# Fitting a minibinder to a cyclic nucleotide-binding domain

A tyrosine sits midway along a largely hydrophobic helical face on the target, a cyclic nucleotide-binding domain-containing protein from Gemmatimonadota. Every structure and outcome here was predicted by computer, and none was measured in an assay.

Target sequence: MDLTPALLASLQKLQLFVDLSPTQIKRMFSACRQESFEAGAVLCHAGRDSDRMFIIVSGSVDILSSSDTQLAHETAVTTIGETGLLSGETRAATVRVRAAASALVIHKRPLQQLMQDDSGLAIRLYRNAMVLVRKKLIAADQRLERVLRSEDSVE

Starting binder: MSEKEKMEMFLRRFVRLMRGEIDFDEFLEDAEDPDEEVKLLRKYFKKNVKAYRKARKEGGEDSEEFF

Predicted complex (target, then binder):
């Protein structure tokens, strides 16, 4: 697929790409391989090493826990697997294709090279990924506090 | 300067960036060694990811995964 103005506009709306310049997005796009996935394909296996991330351009995926409980359903346009890839941590969840998908796939070494070549890109990517991780930490802390407060209230 | 002191100095500036008190141009202009700061940021990001995953595990295994 070509980087049309419409695709560029869609990529600019991704949380991971907030405040990236059009030039930075074009360089990310040039580092991707285009891949298609049929329904039922597994993009990420929980607990396995993170070696790439996906930008889902069309189609949809399910996010599953290690026990195969459906946690979420994501439709294009969205990113998958960026947290593990950027942190060097393993996959937190299993991701399975629901509706046949078209994706832009970025592997670890091409991404590392882009970030080495452009520190501003690296800082933006980590800042954007950090926003999501911090929101998850705050939400998790708030749930724990609610549980503890509820137990105290029962006394 | 120790690694701990470098991280603390970096984080003071990075928190201002996260709060929108400075923009990326200001943040990068103040960086003496942007490549070193990317390394510090990656370490900090990894620490936060580990903290999030630990909190999820302690709050209930396989109960909920957010993205």
């Amino acid at each position: 697929m070509d980087l049309t103005p419409a695709l560029l506009a869609s990529l600019q709306k991704l949380q991971l790409f907030v405040d990236l310049s059009p030039t930075q997005i074009k360089r990310m796009f040039s580092a991707c391989r285009q891949e298609s996935f049929e329904a039922g394909a597994v993009l990420c296996h929980a607990g396995r090493d993170s070696d790439r991330m996906f930008i889902i351009v069309s189609g949809s995926v399910d996010i599953l826990s290690s026990s195969d409980t459906q946690l979420a359903h994501e439709t294009a346009v969205t990113t998958i697997g960026e947290t593990g890839l950027l942190s060097g941590e393993t996959r937190a969840a299993t991701v399975r294709v629901r509706a046949a998908a078209s994706a832009l796939v970025i592997h670890k070494r091409p991404l590392q090279q882009l970030m080495q070549d452009d520190s501003g890109l690296a800082i933006r990517l980590y800042r954007n990924a950090m926003v999501l991780v911090r929101k998850k930490l705050i939400a998790a802390d708030q749930r724990l506090e609610r549980v503890l407060r509820s137990e105290d209230s029962v006394e | 300067m120790s690694e701990k002191e470098k991280m603390e100095m970096f984080l003071r500036r990075f928190v201002r960036l996260m709060r929108g008190e400075i923009d990326f141009d200001e943040f990068l202009e103040d960086a003496e060694d942007p490549d070193e700061e990317v390394k510090l940021l990656r370490k900090y990001f990894k620490k936060n990811v580990k903290a999030y995953r630990k909190a999820r595990k302690e709050g209930g295994e396989d109960s909920e995964e957010f993205f």

That tyrosine, the target's Tyr126, lay against the third helix of the 67-residue binder, whose tail reached toward the target's strands. Each round edited the incumbent, the best binder so far, and was judged against it.

## The tail and the third helix

Round 1 put lysine in place of Ala51 and leucine in place of Glu65, leaving predicted affinity essentially unchanged. Position 51 had no lasting contact either way, while position 65 traded the target's Leu71 for its Lys136. The starting design remained the incumbent.

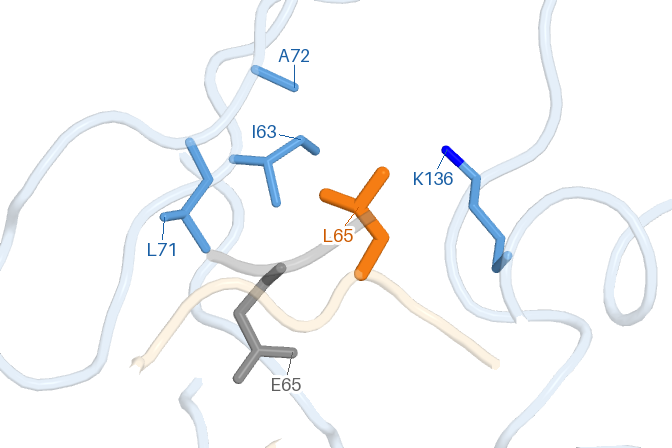
Leucine in place of Glu65 near target Leu71 and Lys136, with the old side chain overlaid in gray, the new one orange and target residues blue. Each close-up shows one of several predicted models, with close polar atoms joined by dashes; the text follows the consensus of the predictions, so the two can differ.

Round 2 tried arginine in place of Leu41 and tyrosine in place of Arg53. Predicted affinity decreased sharply, and no reliable pose emerged. Leu41 had rested on the target's Ile123 and Tyr126, probably a poor setting for a charge. Arg53 had hydrogen-bonded to the backbone of target Thr90, so either edit could have been responsible.

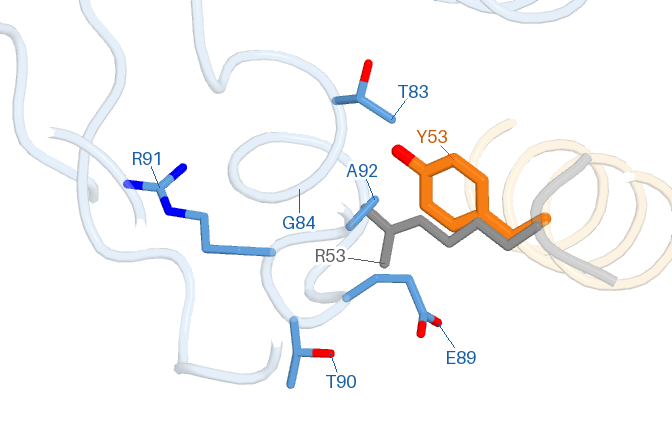
Tyrosine in place of Arg53, with target Glu89, Thr90 and Ala92.

With tyrosine in place of Phe14, glutamine in place of Arg42 and aspartate in place of Glu65, round 3 was expected to be a weaker binder. Position 14 moved from the target's Arg127 to Met130, and position 65 from its Leu71 to Ala92. Glutamine kept the hydrogen bond to target Tyr126, leaving no obvious cause.

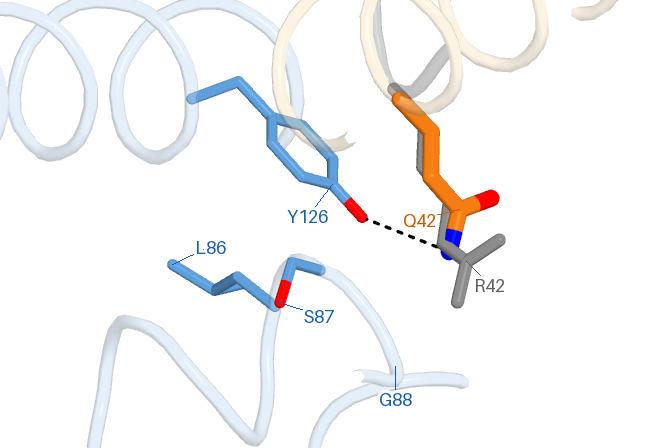
Glutamine in place of Arg42, with target Ser87 and Tyr126.

Round 4 combined asparagine in place of Phe45, leucine in place of Val49 and aspartate in place of Ala55. The predicted effect was strongly negative, and the complex could not be modelled with confidence. Phe45 had filled a pocket lined by the target's Thr83, Leu86, Ser87, Tyr126, Ala129, Met130 and Val133, with Val49 at the rim. A small polar amide would presumably fill it badly.

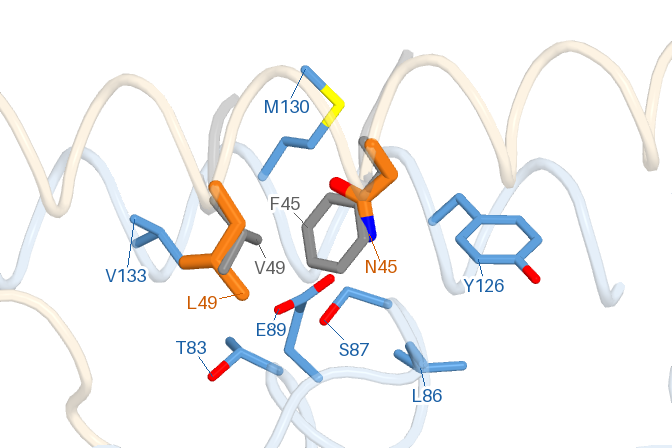
Asparagine in place of Phe45 and leucine in place of Val49, with target Thr83, Tyr126 and Met130.

In round 5, valine in place of Phe45 and lysine in place of Glu65 were expected to hurt severely. Valine reached only the target's Ser87, Tyr126 and Met130, lysine found no steady partner, and the pose shifted. This suggested that the pocket needed bulk as well as hydrophobicity.

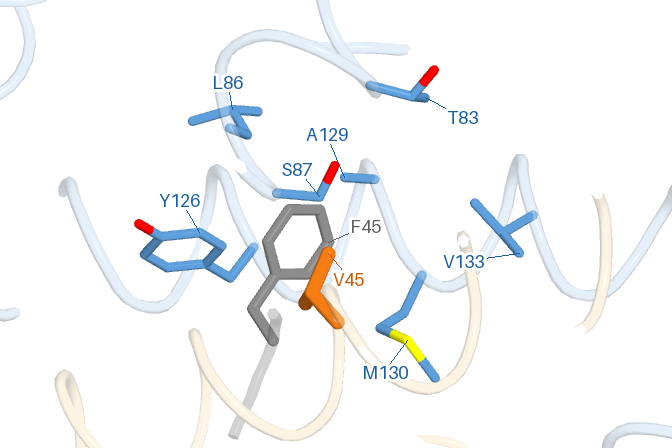
Valine in place of Phe45, with target Leu86, Tyr126 and Met130.

Round 6 brought tyrosine in place of Val38, histidine in place of Arg42 and isoleucine in place of Phe67. Predicted affinity decreased. Histidine still hydrogen-bonded to target Tyr126, but isoleucine gave up the target's Ile63 and Ala93. Tyr38 lost Val38's contacts with target Ser119 and Ile123, and binder Asp35 lost its bond to Ser119, perhaps because the ring needed more room.

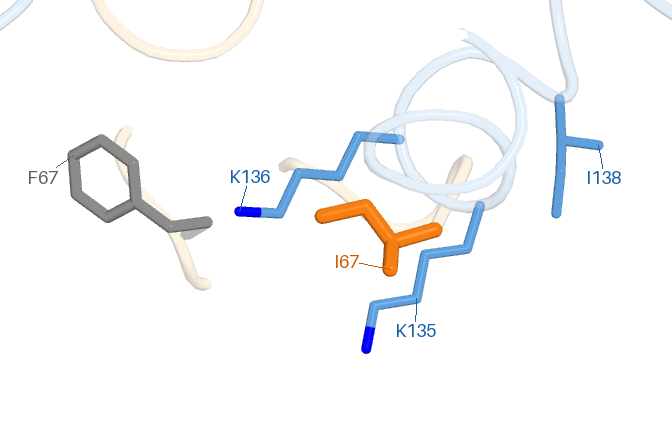
Isoleucine in place of Phe67, old binder overlaid, with target Lys135 and Lys136.

## Around the edges of the helical face

Valine in place of Met18, glutamine in place of Val49 and phenylalanine in place of Glu65 made round 7 a much weaker predicted binder. The pose changed, although position 65 still met target Leu71. Met18 had spanned the target's Arg127, Met130 and Val131, whereas the shorter valine only grazed Val133. Glutamine lost Val49's hold on the pocket rim.

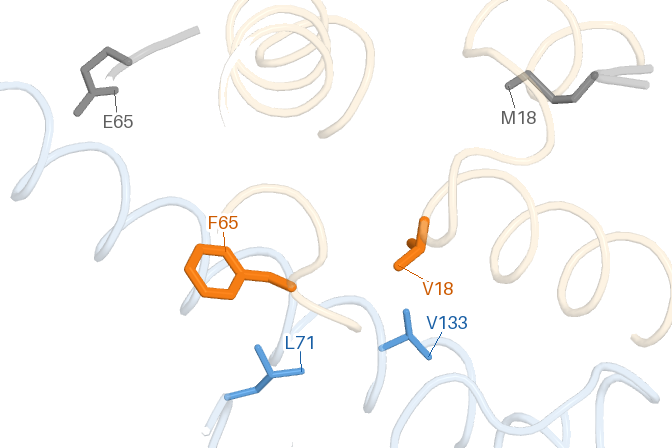
Phenylalanine in place of Glu65 and valine in place of Met18, old binder overlaid, with target Leu71 and Val133.

Round 8 used lysine in place of Leu17, phenylalanine in place of Val38 and leucine in place of Phe66. The predicted effect was heavily negative, with no trustworthy pose. Leu17 had only brushed the target, and Phe66 had leaned on target Lys136. Crowding at position 38 was again plausible, but was not isolated.

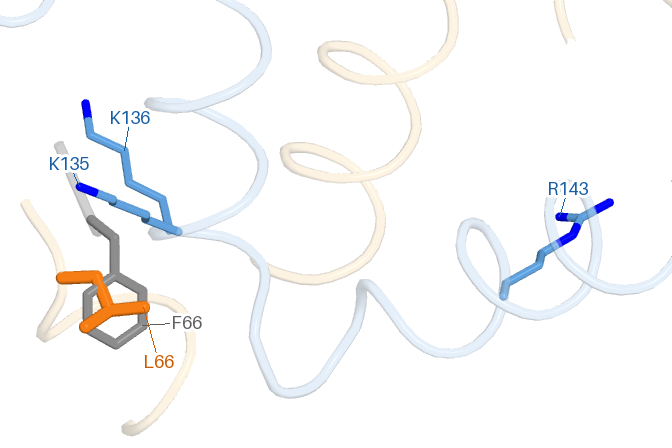
Leucine in place of Phe66, with target Lys136 and Arg143.

For round 9, isoleucine in place of Leu28 and methionine in place of Ala55 had a roughly neutral predicted effect. Isoleucine kept the contact with target Gly120, and methionine reached target Leu137. The pose shifted and binder Asp25 paired with target Arg124, but the incumbent stayed.

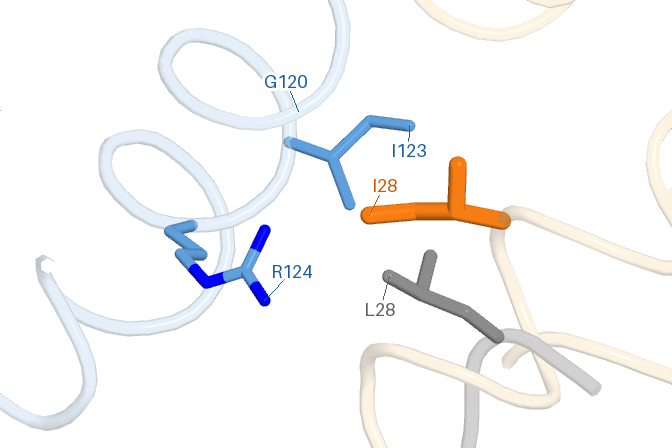
Isoleucine in place of Leu28, with target Gly120, Ile123 and Arg124.

## The tail and the target's loops

Round 10 introduced alanine in place of Tyr52, alanine in place of Glu64 and asparagine in place of Phe67. Predicted affinity increased, and this became the incumbent. Phe67 had lain against the target's Ile63 and Ala93, whereas Asn67 hydrogen-bonded to the backbone of target Gly84, Ala92 and Ala93. An amide suits exposed backbone because it can both donate and accept hydrogen bonds.

Ala64 made only glancing contacts, and Ala52 kept target Leu137 while releasing Lys136. That lysine gained hydrogen bonds from binder Arg56 and Glu65, possibly because removing the tyrosine opened space. The gain belonged to the edits as a set.

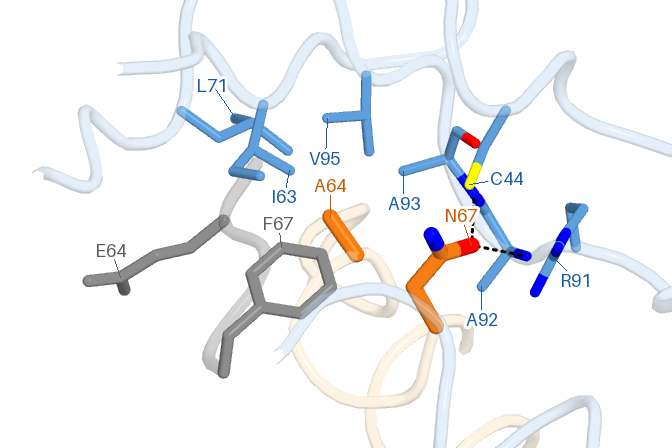
Asparagine in place of Phe67 and alanine in place of Glu64, old binder overlaid, with target Leu71, Ala92 and Ala93.

## The first two helices and the tail

Round 11, with tyrosine in place of Met18 and glutamate in place of Phe24, was expected to be a weaker binder. Glutamate formed a salt bridge with target Arg124 but surrendered the ring's packing on Asp19, Ile123 and Arg127. Tyr18 also lost target Arg127. Binder Tyr44 and Asn48 gained hydrogen bonds to target Arg134, apparently too little compensation.

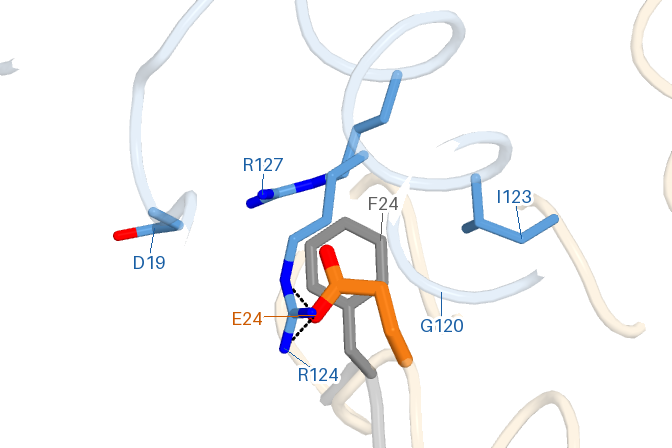
Glutamate in place of Phe24, with target Asp19, Arg124 and Arg127.

Round 12 placed leucine in place of Met7, leucine in place of Tyr44 and phenylalanine in place of Asn67. The predicted effect was negative. Position 7 stayed off the interface and Leu44 still touched target Met130. The restored ring met target Ile63 and Ile80 but lacked asparagine's hydrogen bonds, which supported, without proving, a role for Asn67.

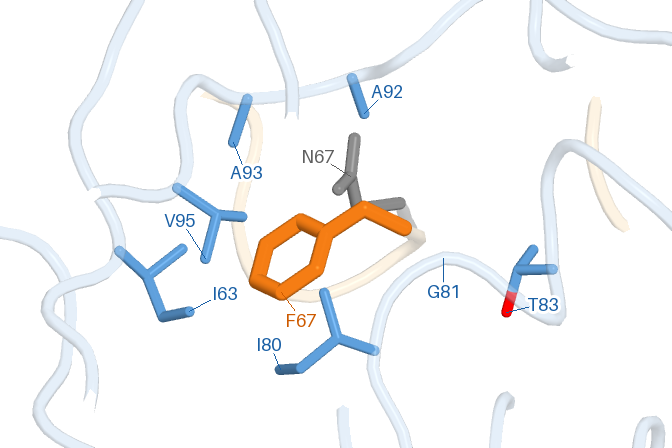
Phenylalanine in place of Asn67, with target Ile63, Ile80 and Ala93.

Valine in place of Phe14 and proline in place of Leu17 were expected to hurt badly in round 13. Neither new residue held the target, so Phe14's packing on target Arg127 was gone. Proline lacks the backbone hydrogen that a helix relies on, and may have distorted the binder's first helix.

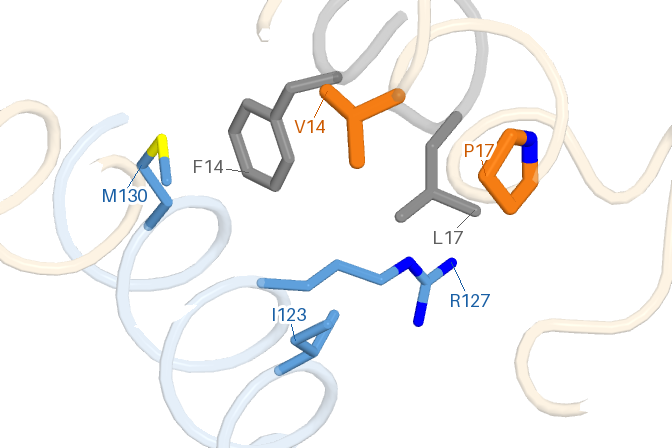
Valine in place of Phe14 and proline in place of Leu17, with target Ile123 and Arg127.

## The central pocket and its rim

Round 14 tested leucine in place of Lys4, tyrosine in place of Arg42 and methionine in place of Asn48. Predicted affinity decreased steeply. Position 4 remained out of contact, while Tyr42 added a bond to the backbone of target Ser87 and Met48 added target Val133. Binder Arg56, however, left target Lys136 and approached the like-charged Arg143. These contacts hardly explained so large a drop.

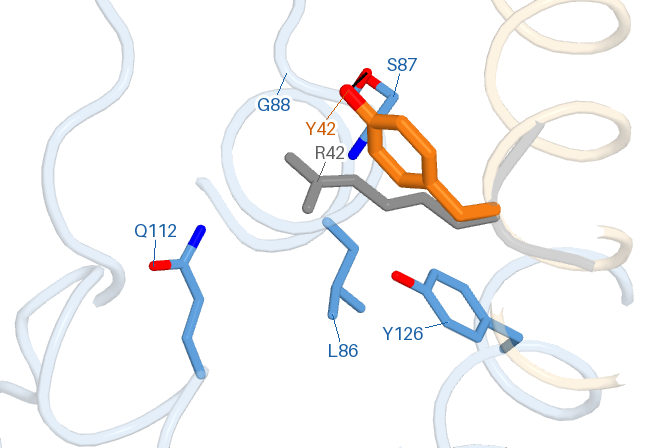
Tyrosine in place of Arg42, with target Ser87 and Tyr126.

Round 15 had asparagine in place of Asp25, lysine in place of Arg42 and glutamate in place of Phe45. It was expected to be a far weaker binder and gave no dependable pose. The first two edits were conservative, so suspicion fell on putting a charge into the target's largely nonpolar pocket.

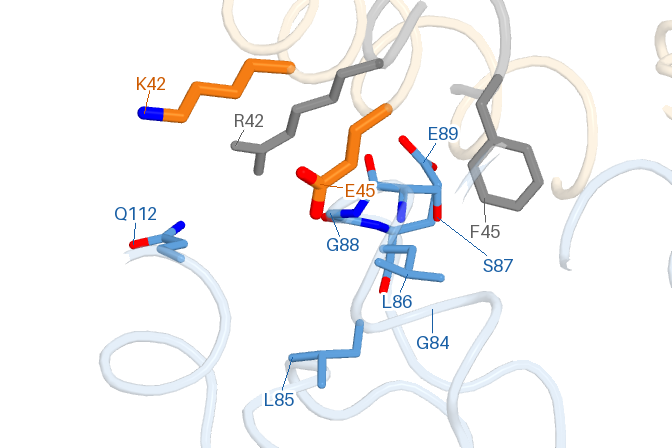
Glutamate in place of Phe45 and lysine in place of Arg42, laid onto the incumbent's pose, with target Leu86, Ser87 and Glu89.

In round 16, serine in place of Glu8, glutamine in place of Phe45 and alanine in place of Val49 greatly decreased predicted affinity. The pose was again uncertain. Glu8 had made no steady contact, so the likelier cause was lost hydrophobic bulk in the pocket and against the target's Thr83 and Ser87.

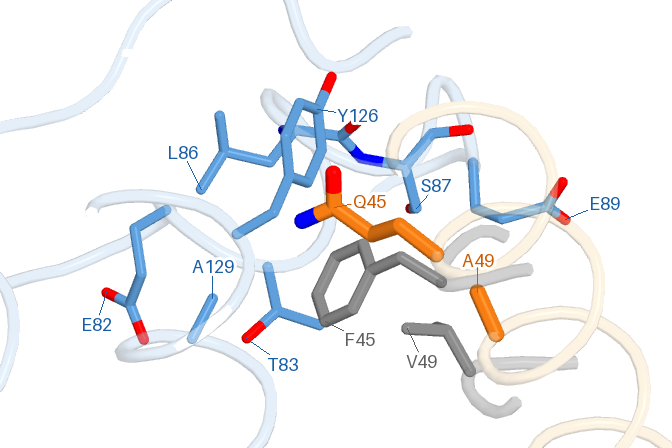
Glutamine in place of Phe45 and alanine in place of Val49, laid onto the incumbent's pose, with target Thr83, Leu86 and Tyr126.

## The charged flanks

Round 17 combined asparagine in place of Glu8, aspartate in place of Phe24 and aspartate in place of Arg56. Predicted affinity held about level, and the incumbent stayed. Position 8 remained unengaged. Asp24 formed salt bridges with the target's Arg124 and Arg127 but sat near its like-charged Asp19. Asp56 paired with target Lys136, which binder Glu65 released. Gains and losses may have cancelled.

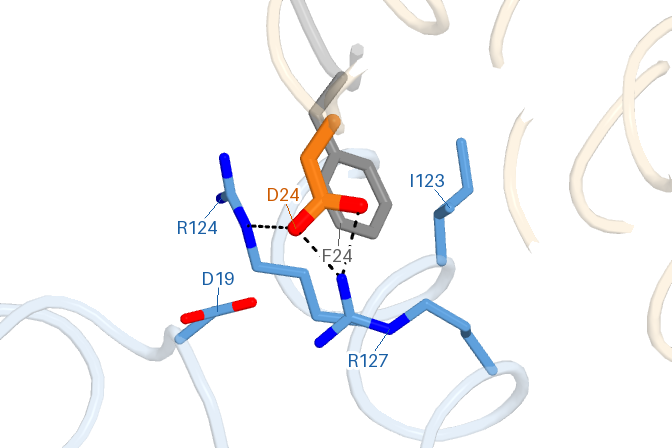
Aspartate in place of Phe24, with target Asp19, Arg124 and Arg127.

With tyrosine in place of Asp25, tyrosine in place of Val38 and glutamine in place of Lys46, round 18 had a strongly negative predicted effect. Tyr25 found no partner, and Tyr38 again exchanged the target's Ser119 and Ile123 for Met115 and Tyr126. Glutamine hydrogen-bonded to target Glu89 but could not keep lysine's salt bridge.

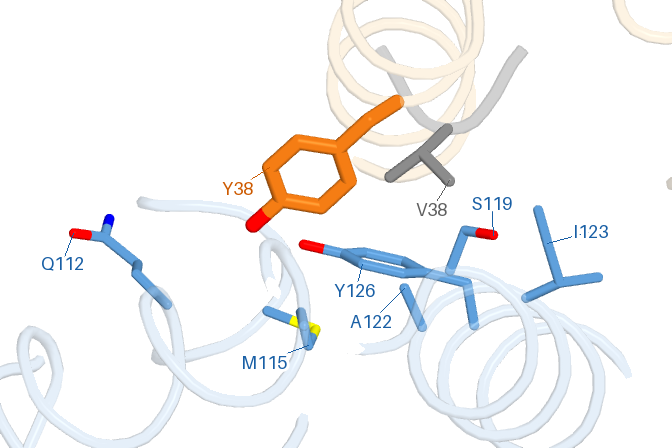
Tyrosine in place of Val38, with target Met115, Ala122 and Tyr126.

Round 19 paired alanine in place of Arg56 with aspartate in place of Glu65. These were expected to help, and both were carried forward. Ala56 let go of the target, while Asp65 kept the backbone hydrogen bond to target Lys136, added a salt bridge to it and touched Ile63. Removing a nearby positive charge may have favored that pairing. Asp65 had also appeared in round 3's weaker predicted binder, so any benefit might depend on context.

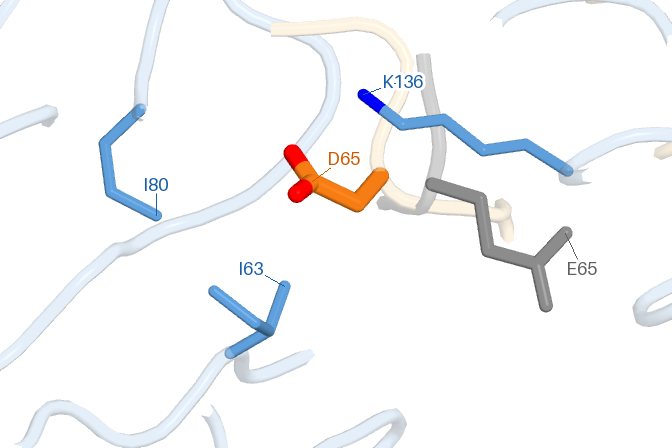
Aspartate in place of Glu65, with target Ile63, Ile80 and Lys136.

## What the target wants from a binder

The best design combined the edits of rounds 10 and 19. It had a confidently modelled interface and was expected to be a much stronger binder than the start.

Best binder: MSEKEKMEMFLRRFVRLMRGEIDFDEFLEDAEDPDEEVKLLRKYFKKNVKAARKAAKEGGEDSADFN

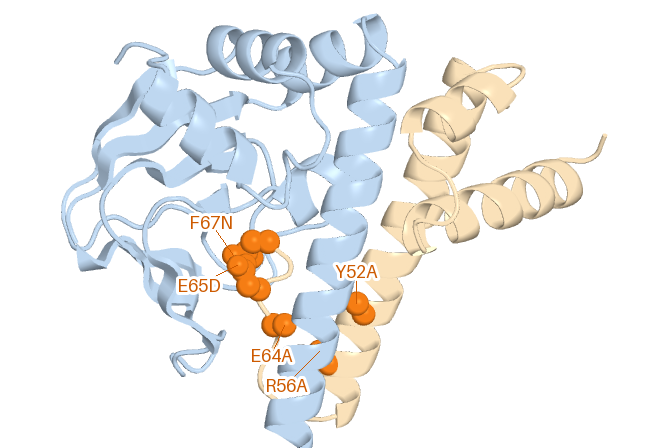
The final complex, with the target pale blue, the binder pale orange and side chains that differ from the start as orange spheres.

The predictions favored a large aromatic residue at binder position 45, flanked by compact valines at 38 and 49 and leucine at 41. Binder Phe14 and Met18 covered target Arg127, while Arg42, Lys46 and Arg53 supplied polar links to target Tyr126, Glu89 and Thr90. In the tail, the models favored asparagine at 67 against the target's loop backbone and aspartate at 65 beside its Lys136, together with alanines at 52, 56 and 64.

Since every round combined edits, individual preferences remained inferences. The predictions argued against small, polar or charged residues at 45, aromatic rings at 38, a charge at 41 and proline in the first helix.